Nanobody mutants against a bacterial ribosome hibernation promoting factor

Target, ribosome hibernation promoting factor from Bacteria (possibly one domain of it): MVQSRVVNLNITFRNTESTEAIKTYAQEKISNCLKKYIHHDVEVYLVLLIEKNRHIADISFHVDGADFTCKEESENLYASIDKLVSALGNQMRKHKEKLTSHHAQR
Starting binder, a nanobody of 122 residues: QVQLVESGGGVVQAGGSLRLSCAASGSTSGIYAMAWYRQAPGNVRRLVAAIRLDDGKANYEDSVRGRFTISRDNAENTVSLQMNSLKPEDTAIYYCNVLFLDPDDGPFKFSWGQGTQVTVSS

Co-folded model of the target and the binder:
């Protein structure tokens, strides 16, 4: 049987061609980031878009009662994915802090 | 603004079936995906099934795979969830969810229905 996936990444390419290289890169970087925080199935949506010199990566998903969205752009899609993963990691860390509430010691 | 109307919830005995429906109306252009999530008492909202509107690709969480079927009707902007072989652990409030993809006006956004109760008795 196919093993359970914690992160099911849906990638849509707009105004650009898909390649296996960038699909693999996005899958690895995003999954490695999210698996630190998510321990159940999540449906993740990524749009990779090129407009002139703007290379945009836009991600959206819902987990643990919260909607997450993040959009980054750079001069190439790989760099945009890197920026996206960094920003997403920060958002996920803040969300985890809310769930574990530091203020409970009051 | 999109409006989501869920229907089809109710009480059913274990082993039975229910069909949930969710219709999107209003500002429906840009809908990328529709999904069902559920929230059991004392738990967080979790994915049940999702479907992409462009190609109809569906994904299911493991505990419902083979029992539930998500389907779409793009002409009516409707998503349905056929739930067969229901178990008491399927008892939850089921929420319809829509993901919009609008790169011109801001970040992508989820919209949520108000939920419909499904109760599966032994």

Both the complexes and the verdicts on them are computed: each mutant is judged by scoring the interface in a predicted structure, and nothing here is measured. The target belongs to a family of proteins that help bacteria keep idle ribosomes in reserve. Residues are numbered sequentially along each chain, not by an antibody scheme.

Where does the nanobody sit? The target offers a surface made mostly of strands. At its center are Tyr45, Val47, Ser60 and Phe61, a largely greasy patch. Around it lie polar and charged residues: Asn10, Thr12, Arg14, Glu43, His62 and Asp67 on strands, with His40, Asp41 and Asp64 on loops. In the starting model, the binder's third loop (CDR3) covers the center: its Leu99 rests on Tyr45, Leu101 on Arg14 and Val47, Phe108 on Val47 and Ser60, and Phe110 on Ser60, Phe61 and Asp67. Tyr32 in CDR1 hydrogen-bonds to the target's Thr12 and packs on Tyr45. Ala50 and Asn59, from CDR2, meet Glu43, while framework residues such as Arg46 and Trp112 reach the rim. This starting design is the first parent.

1. What happens when three loop positions change together: threonine in place of Ala58 in CDR2, and proline in place of Leu99 and threonine in place of Pro103, both in CDR3? Result: computed binding stays about level, and the parent is kept. Pro99 still rests on the target's Tyr45, as Leu99 did, and neither version of position 58 has a steady contact. Tyr32 loses its hydrogen bond to Thr12 and its packing on Tyr45, while the binder's Leu47 gains Asp41 and the backbone of Phe108 gains a hydrogen bond to Ser60. These gains and losses may roughly cancel.

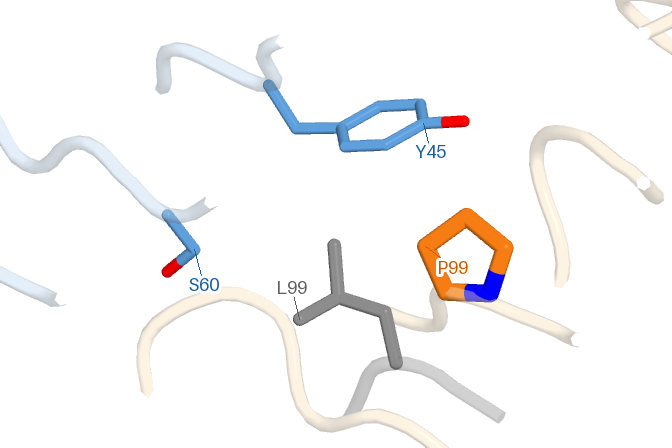
Proline in place of Leu99, with the old side chain gray, the new one orange and the target's Tyr45 and Ser60 blue. Only one of the repeated predictions is pictured each time, with dashes for its possible hydrogen bonds; the text follows the consensus of the predictions, so the two can differ.

2. Phe108, in CDR3, lies on the target's Val47 and Ser60. Can proline in place of Phe108 do the same job? Result: the mutant ranks about the same as the parent, which stays in place. Pro108 keeps Ser60 and exchanges Val47 for Asp58. Elsewhere, Arg46 drops its hydrogen bond to His40 and Leu101 its packing on Arg14. Proline is smaller than phenylalanine but still nonpolar, which may be why the change is tolerated in this parent.

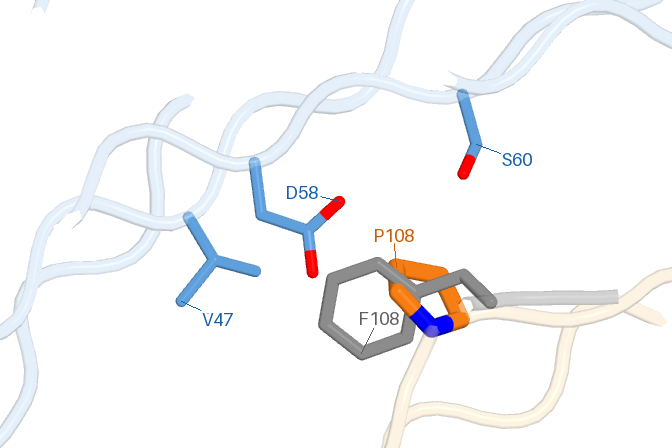
Proline in place of Phe108, near the target's Val47, Asp58 and Ser60.

3. Now consider tyrosine in place of Arg52 in CDR2, along with glutamate in place of Leu99 and methionine in place of Pro103 in CDR3. How does this trio fare? Result: it is predicted to bind far worse, so the parent does not change. In the parent, Leu99 packs on Tyr45, while Arg52 and Pro103 only graze Asn10 and Arg14. The mutant gives no docked arrangement that can be trusted, so its new contacts cannot be read. Putting a charge where Leu99 met an aromatic ring may contribute, but the three mutations are not separated.

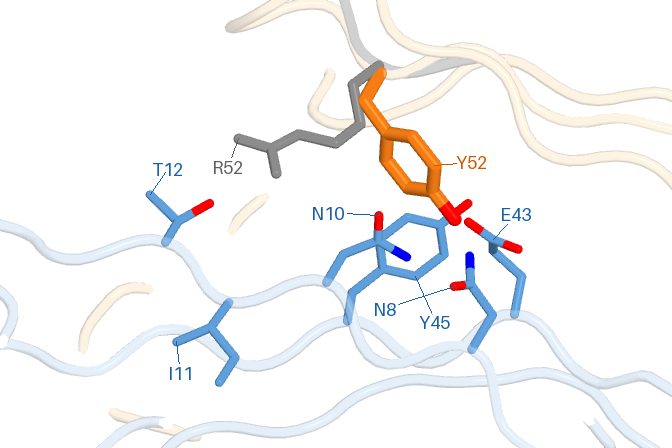
Tyrosine in place of Arg52, laid onto the earlier design's pose, near the target's Asn10, Glu43 and Tyr45.

4. Leu101, in CDR3, packs on the target's Arg14 and Val47. What does this position contribute? Glycine in place of Leu101 removes the side chain and puts that to the test. Result: the mutation is predicted to destabilize the complex severely, and the parent stands. No reliable pose emerges. With a single mutation the loss can be pinned to this position, and the likely reason is simple: glycine has no side chain with which to cover Val47.

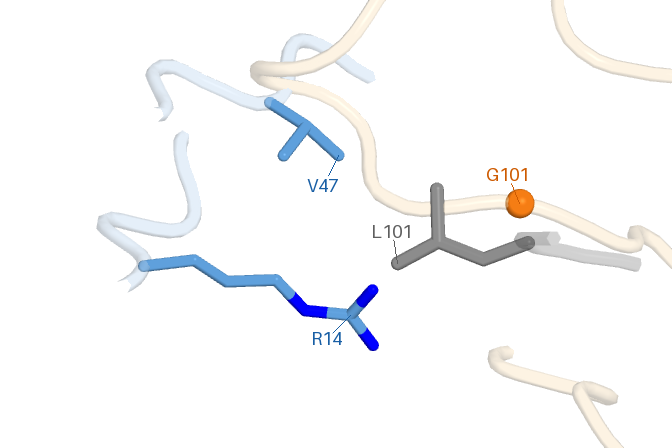
Glycine in place of Leu101, laid onto the earlier design's pose, near the target's Arg14 and Val47.

5. Suppose an aromatic residue moves out of CDR1 and another enters CDR3: leucine in place of Tyr32, proline in place of Leu99 and tyrosine in place of Leu101. Which way does binding go? Result: the mutant ranks better, and it becomes the new parent. Leu32 gives up the hydrogen bond to Thr12 and the packing on Tyr45, and now only skims Thr12, Arg14 and Val47. Pro99 stays on Tyr45. Tyr101 keeps Val47 and adds Asp58, perhaps because its larger ring reaches further across the strands. The gain belongs to the trio, since no mutant isolates its parts.

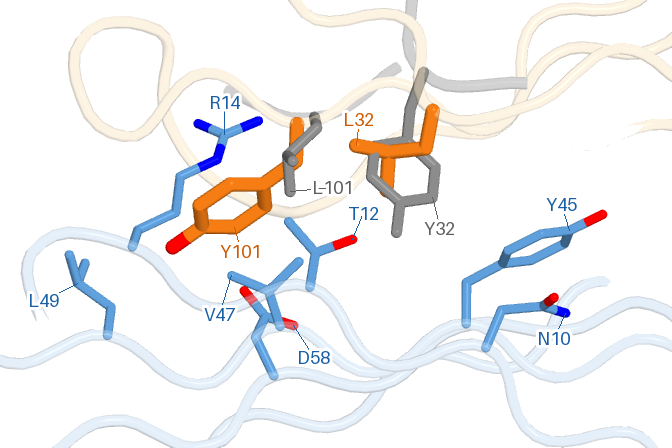
Leucine in place of Tyr32 and tyrosine in place of Leu101, near the target's Thr12, Val47 and Asp58.

6. The parent's Tyr101 now touches the target's Val47 and Asp58. Would an acidic side chain serve there, with glutamate in place of Tyr101? Result: computed binding goes down sharply, and the parent remains. The model finds no dependable pose. A negative charge suits neither greasy Val47 nor Asp58, which is itself negative, and that mismatch is a plausible cause.

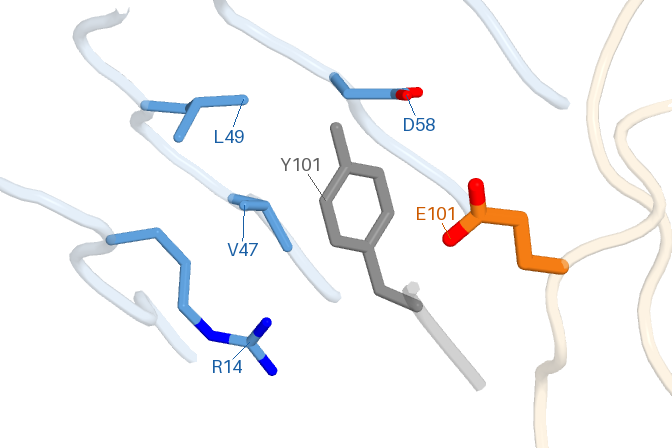
Glutamate in place of Tyr101, laid onto the earlier design's pose, near the target's Val47 and Asp58.

7. Gly30, in CDR1, comes only loosely near the target's Arg14. Does a large aromatic side chain find something to hold, with tyrosine in place of Gly30? Result: the mutation is expected neither to help nor to hurt noticeably, and the parent is retained. Tyr30 makes no steady contact with the target. It probably points into solvent, so its added size counts for little.

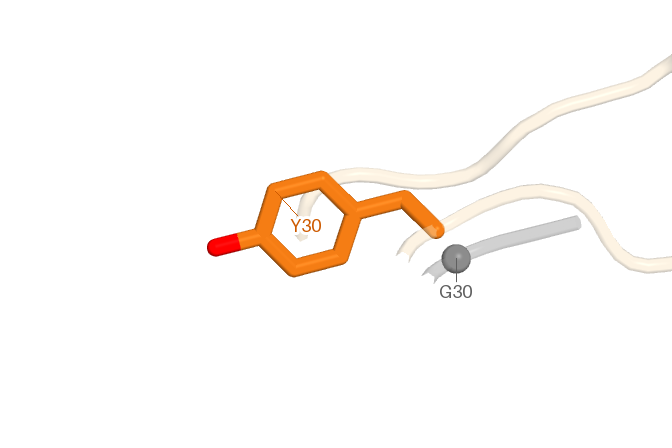
Tyrosine in place of Gly30, with no target residue close enough to be drawn.

8. In the current parent, Phe110 of CDR3 lies against the target's Tyr45, Ser60, Phe61, His62 and Asp67. One of these is acidic. Does arginine in place of Phe110 profit from it? Result: the mutant ranks far worse, leaving the parent as it was. No confident arrangement is predicted, so no contact with Asp67 can be claimed. The likely problem is that a charged side chain is a poor replacement for a greasy one beside Tyr45 and Phe61.

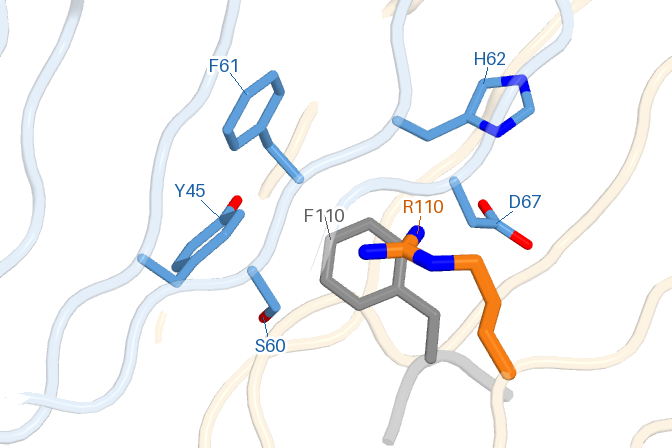
Arginine in place of Phe110, near the target's Tyr45, Phe61, His62 and Asp67.

9. Pro99, in CDR3, rests on the target's Tyr45. What if the side chain there is long and positively charged, with lysine in place of Pro99? Result: predicted binding hardly moves, and the parent holds its place. Lys99 still packs on Tyr45, perhaps through the greasy part of its chain. Nearby, Phe110 loses Tyr45, Phe61 and His62 and picks up Thr69, yet the overall verdict is nearly unchanged.

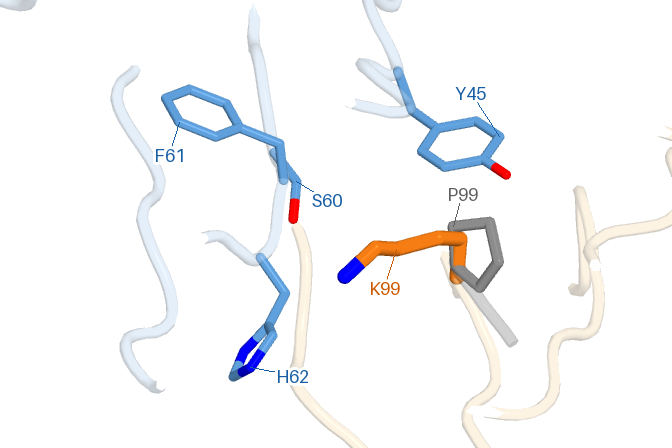
Lysine in place of Pro99, near the target's Tyr45, Phe61 and His62.

10. What becomes of the central contacts under threonine in place of Leu32, serine in place of Tyr101 and tyrosine in place of Phe108? Result: the combination is predicted to destabilize the complex strongly, and the parent is unchanged. In the parent, Tyr101 covers Val47 and Asp58, while Phe108 spreads over Tyr45, Val47, Asp58, Ile59 and Ser60. The mutant has no trustworthy pose. All three mutations add polarity or remove bulk near a greasy patch, a reasonable suspicion, but none can be blamed alone.

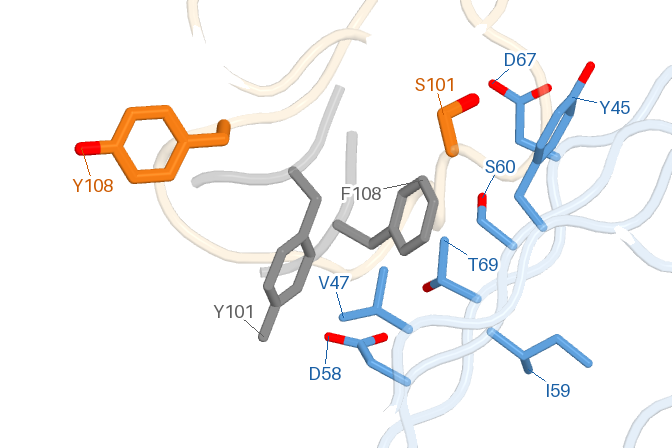
Serine in place of Tyr101 and tyrosine in place of Phe108, laid onto the earlier design's pose, near the target's Tyr45, Val47 and Ser60.

11. Phe100 sits in CDR3, between two residues that touch the target, yet has no steady contact of its own. Does it matter if arginine takes the place of Phe100? Result: computed binding goes up, and this mutant is the parent from here on. Arg100 has no steady target contact either, so the contacts do not explain the gain. One possibility is that a charged residue is more at ease than phenylalanine in a position exposed to water.

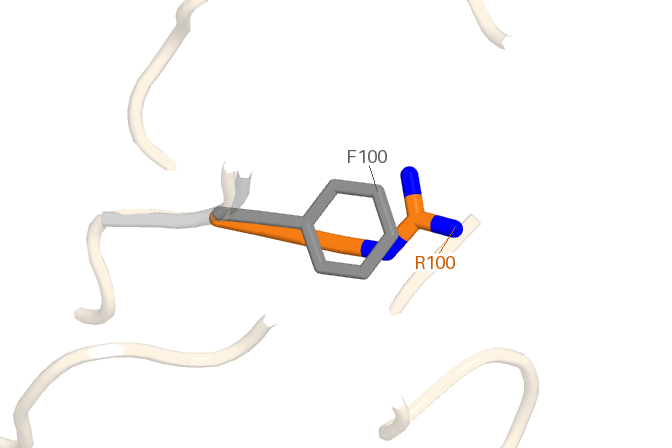
Arginine in place of Phe100, with no target residue close enough to be drawn.

12. Back to Phe110 and its broad contact with Tyr45, Ser60, Phe61, His62 and Asp67. Can a small side chain that is partly polar hold this ground, with threonine in place of Phe110? Result: the mutation is expected to hurt badly, and the parent stays. Thr110 touches only Asp67; the other four contacts are gone. Threonine is probably too small to cover Phe61 and its neighbors.

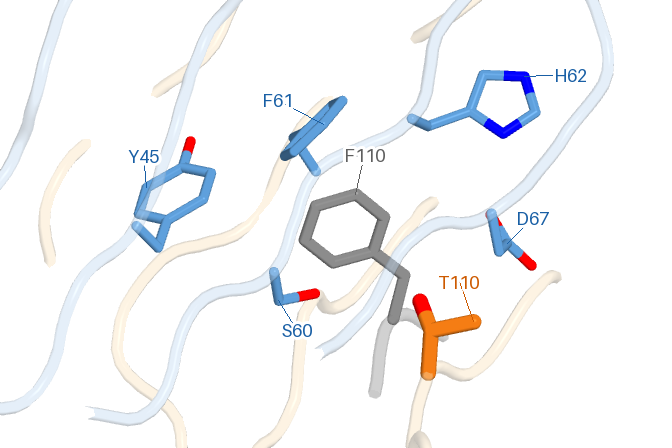
Threonine in place of Phe110, near the target's Tyr45, Phe61, His62 and Asp67.

13. Position 99 meets the target's Tyr45. What does a small polar residue do here, with threonine in place of Pro99? Result: the mutant ranks level with the parent, which is not replaced. Thr99 still packs on Tyr45. Tyr101 gains a hydrogen bond to Asp58, and the binder's Asp105 forms a salt bridge with the target's Arg54 but also comes close to Glu51, another negative charge. Phe110 loses Tyr45 and His62. The benefits and costs may balance.

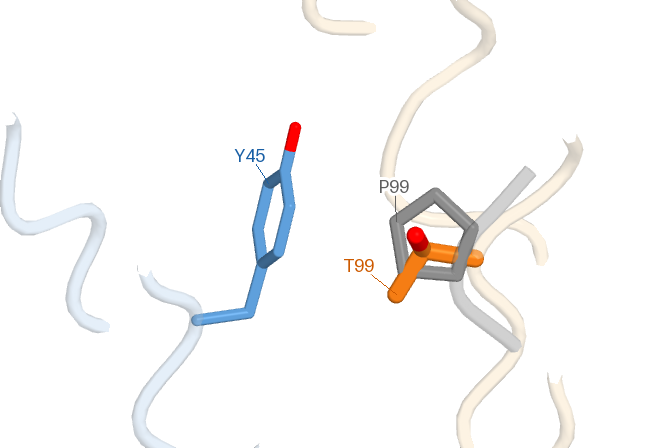
Threonine in place of Pro99, near the target's Tyr45.

14. Ala50, in CDR2, is a small residue packed on the target's Glu43. Is there room for more, with tyrosine in place of Ala50? Result: this mutant is predicted to bind far worse, so the parent is kept. On paper Tyr50 does more than alanine, with hydrogen bonds and packing to both Asn10 and Glu43. Asn59, however, loses its own hydrogen bond to Glu43. Added contacts do not guarantee a better interface, and the bulk of tyrosine may strain this spot.

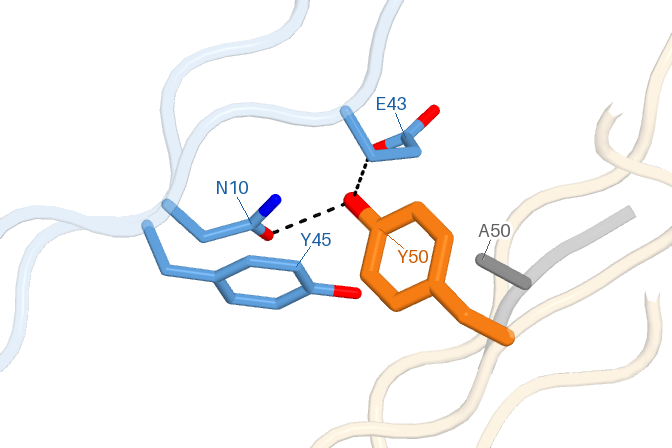
Tyrosine in place of Ala50, near the target's Asn10, Glu43 and Tyr45.

15. Lys109, in CDR3, has only a marginal contact with the target's Ser60. Does its positive charge matter, or will neutral glutamine in place of Lys109 do? Result: the mutant ranks worse, and the parent carries on. Gln109 has no steady contact, but so slight a contact was lost that it hardly accounts for the drop. The missing charge may play a part, though the contacts do not show how.

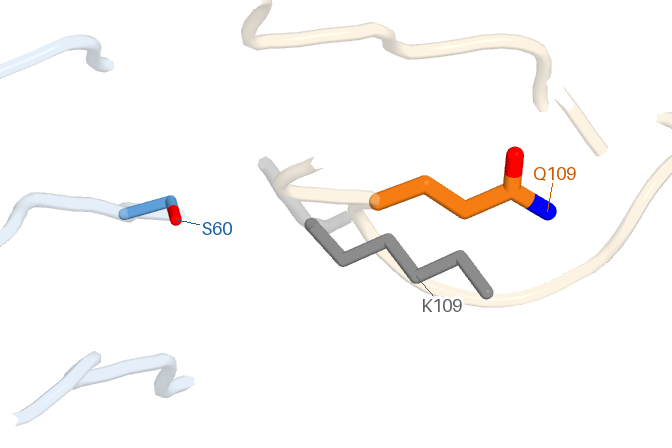
Glutamine in place of Lys109, near the target's Ser60.

16. What if position 99 returns to its original residue within the present parent, with leucine in place of Pro99? Result: there is next to no change in computed binding, and the parent stands. Leu99 packs on Tyr45, just as proline does. Tyr101 gains a hydrogen bond to Asp58, and the backbones of Pro103 and Asp105 gain hydrogen bonds to the target's Arg14 and Lys71, while Phe110 loses Tyr45. Contact with Tyr45 seems open to side chains of several shapes.

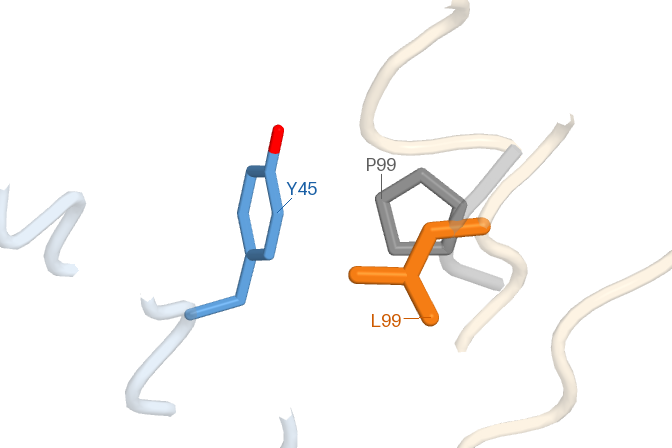
Leucine in place of Pro99, near the target's Tyr45.

17. Phe110 is large, greasy and aromatic. Is the aromatic ring itself needed, or will leucine in place of Phe110 serve? Result: the mutation is predicted to stabilize the complex, and its mutant takes over as the parent. Leu110 keeps Phe61, His62 and Asp67 but lets go of Tyr45 and Ser60. Arg45 of the binder now packs on His62, and the backbone of Phe108 gains a hydrogen bond to Ser60. Leucine is still greasy but less bulky, which may let the neighboring residues settle better.

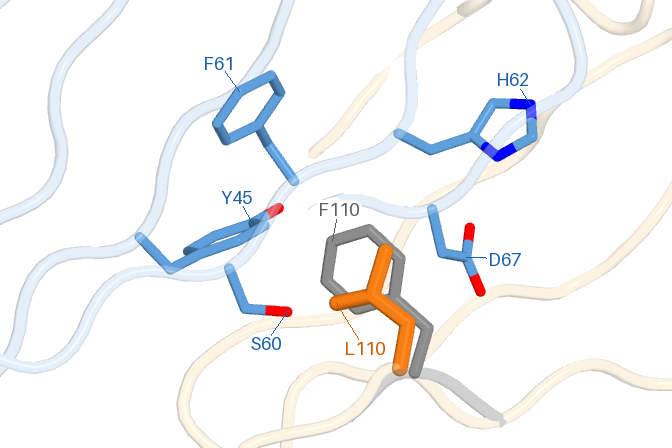
Leucine in place of Phe110, near the target's Phe61, His62 and Asp67.

18. Can the greasy contacts be reshaped all at once, with phenylalanine in place of Leu32 and valine in place of Ala33 in CDR1, and leucine in place of Phe108 in CDR3? Result: computed binding falls steeply, and the parent is left alone. Phe32 adds Tyr45 and Val47 to Thr12, Val33 adds Asn10 to Tyr45, and Leu108 packs on the same five residues as Phe108. But Arg52 loses Asn10, Asn59 loses its packing on Glu43, and Tyr101 loses Asp58. Extra bulk in CDR1 may disturb these neighbors, though the three mutations cannot be told apart.

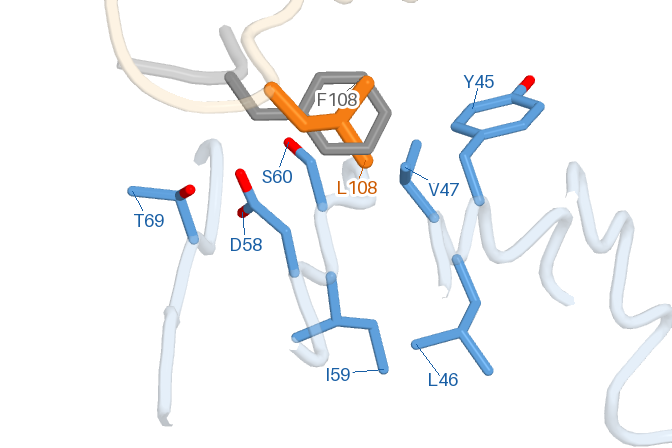
Leucine in place of Phe108, near the target's Tyr45, Val47, Asp58 and Ser60.

19. Leu110 packs on the target's Phe61, His62 and Asp67. Does a longer, more flexible greasy chain do as well, with methionine in place of Leu110? Result: the mutant ranks about equal to the parent, which keeps its place. Met110 holds Phe61 and Asp67, gives up His62 and regains Tyr45 and Ser60. The two side chains are similarly greasy, a likely reason for the similar verdict.

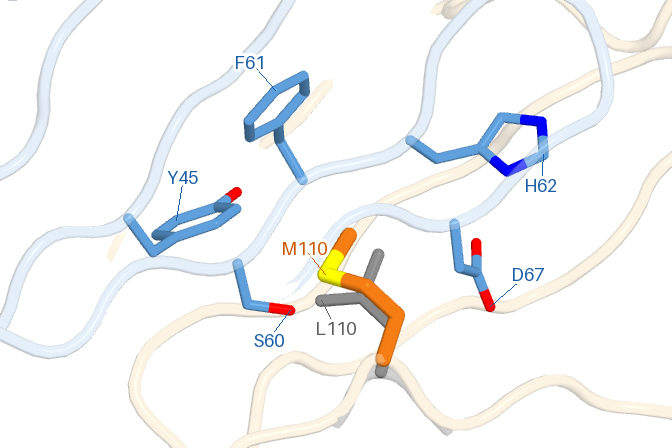
Methionine in place of Leu110, near the target's Tyr45, Phe61, His62 and Asp67.

The best design is therefore the parent from mutant 17. It carries leucine in place of Tyr32, proline in place of Leu99, arginine in place of Phe100, tyrosine in place of Leu101 and leucine in place of Phe110, and it is predicted to bind far better than the starting design.

Final binder: QVQLVESGGGVVQAGGSLRLSCAASGSTSGILAMAWYRQAPGNVRRLVAAIRLDDGKANYEDSVRGRFTISRDNAENTVSLQMNSLKPEDTAIYYCNVPRYDPDDGPFKLSWGQGTQVTVSS

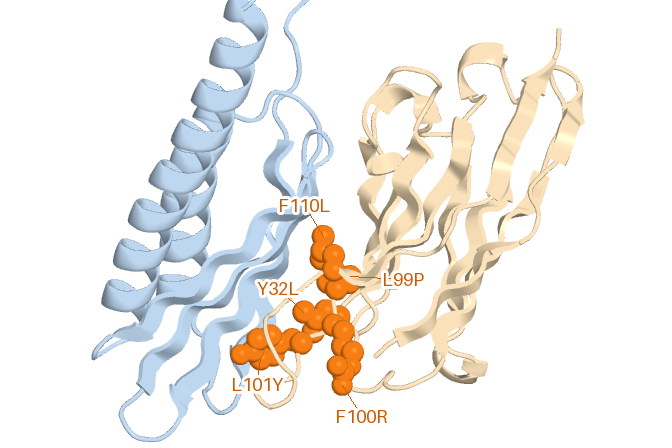
The whole final complex, with the target pale blue, the binder pale orange and the side chains that differ from the start shown as orange spheres.

What does this target want from a binder? The predictions favor a CDR3 that lays greasy side chains over the central strands. Position 110 gives the clearest lesson: leucine ranks above phenylalanine and methionine matches leucine, while arginine and threonine are strongly disfavored. Position 101 needs a side chain of some size over Val47 and Asp58. Tyrosine serves in the best design, although it arrived with two other mutations; glycine and glutamate each fail alone, and serine fails only as part of a trio. Position 108 makes the broadest contact, from Tyr45 to Ser60, but its needs are less certain: proline is tolerated in the first parent, and tyrosine and leucine appear only in losing combinations.

Position 99 is permissive. Proline, leucine, lysine and threonine all rest on Tyr45 with similar verdicts, and glutamate is doubtful because it was tried only in a failing trio. In CDR2, the predictions favor a small residue at position 50, beside Glu43, and advise against tyrosine there. Leucine at position 32 belongs to the best design, but its own share is unknown. Away from firm contacts, arginine at 100 and lysine at 109 are favored for reasons the contacts leave open, and tyrosine at 30 adds nothing noticeable.

The things to avoid, then, are charge or lost bulk at the greasy center, and bulk at position 50. A longer tally of contacts is no safe guide either, since Tyr50 gained contacts and still ranked far worse.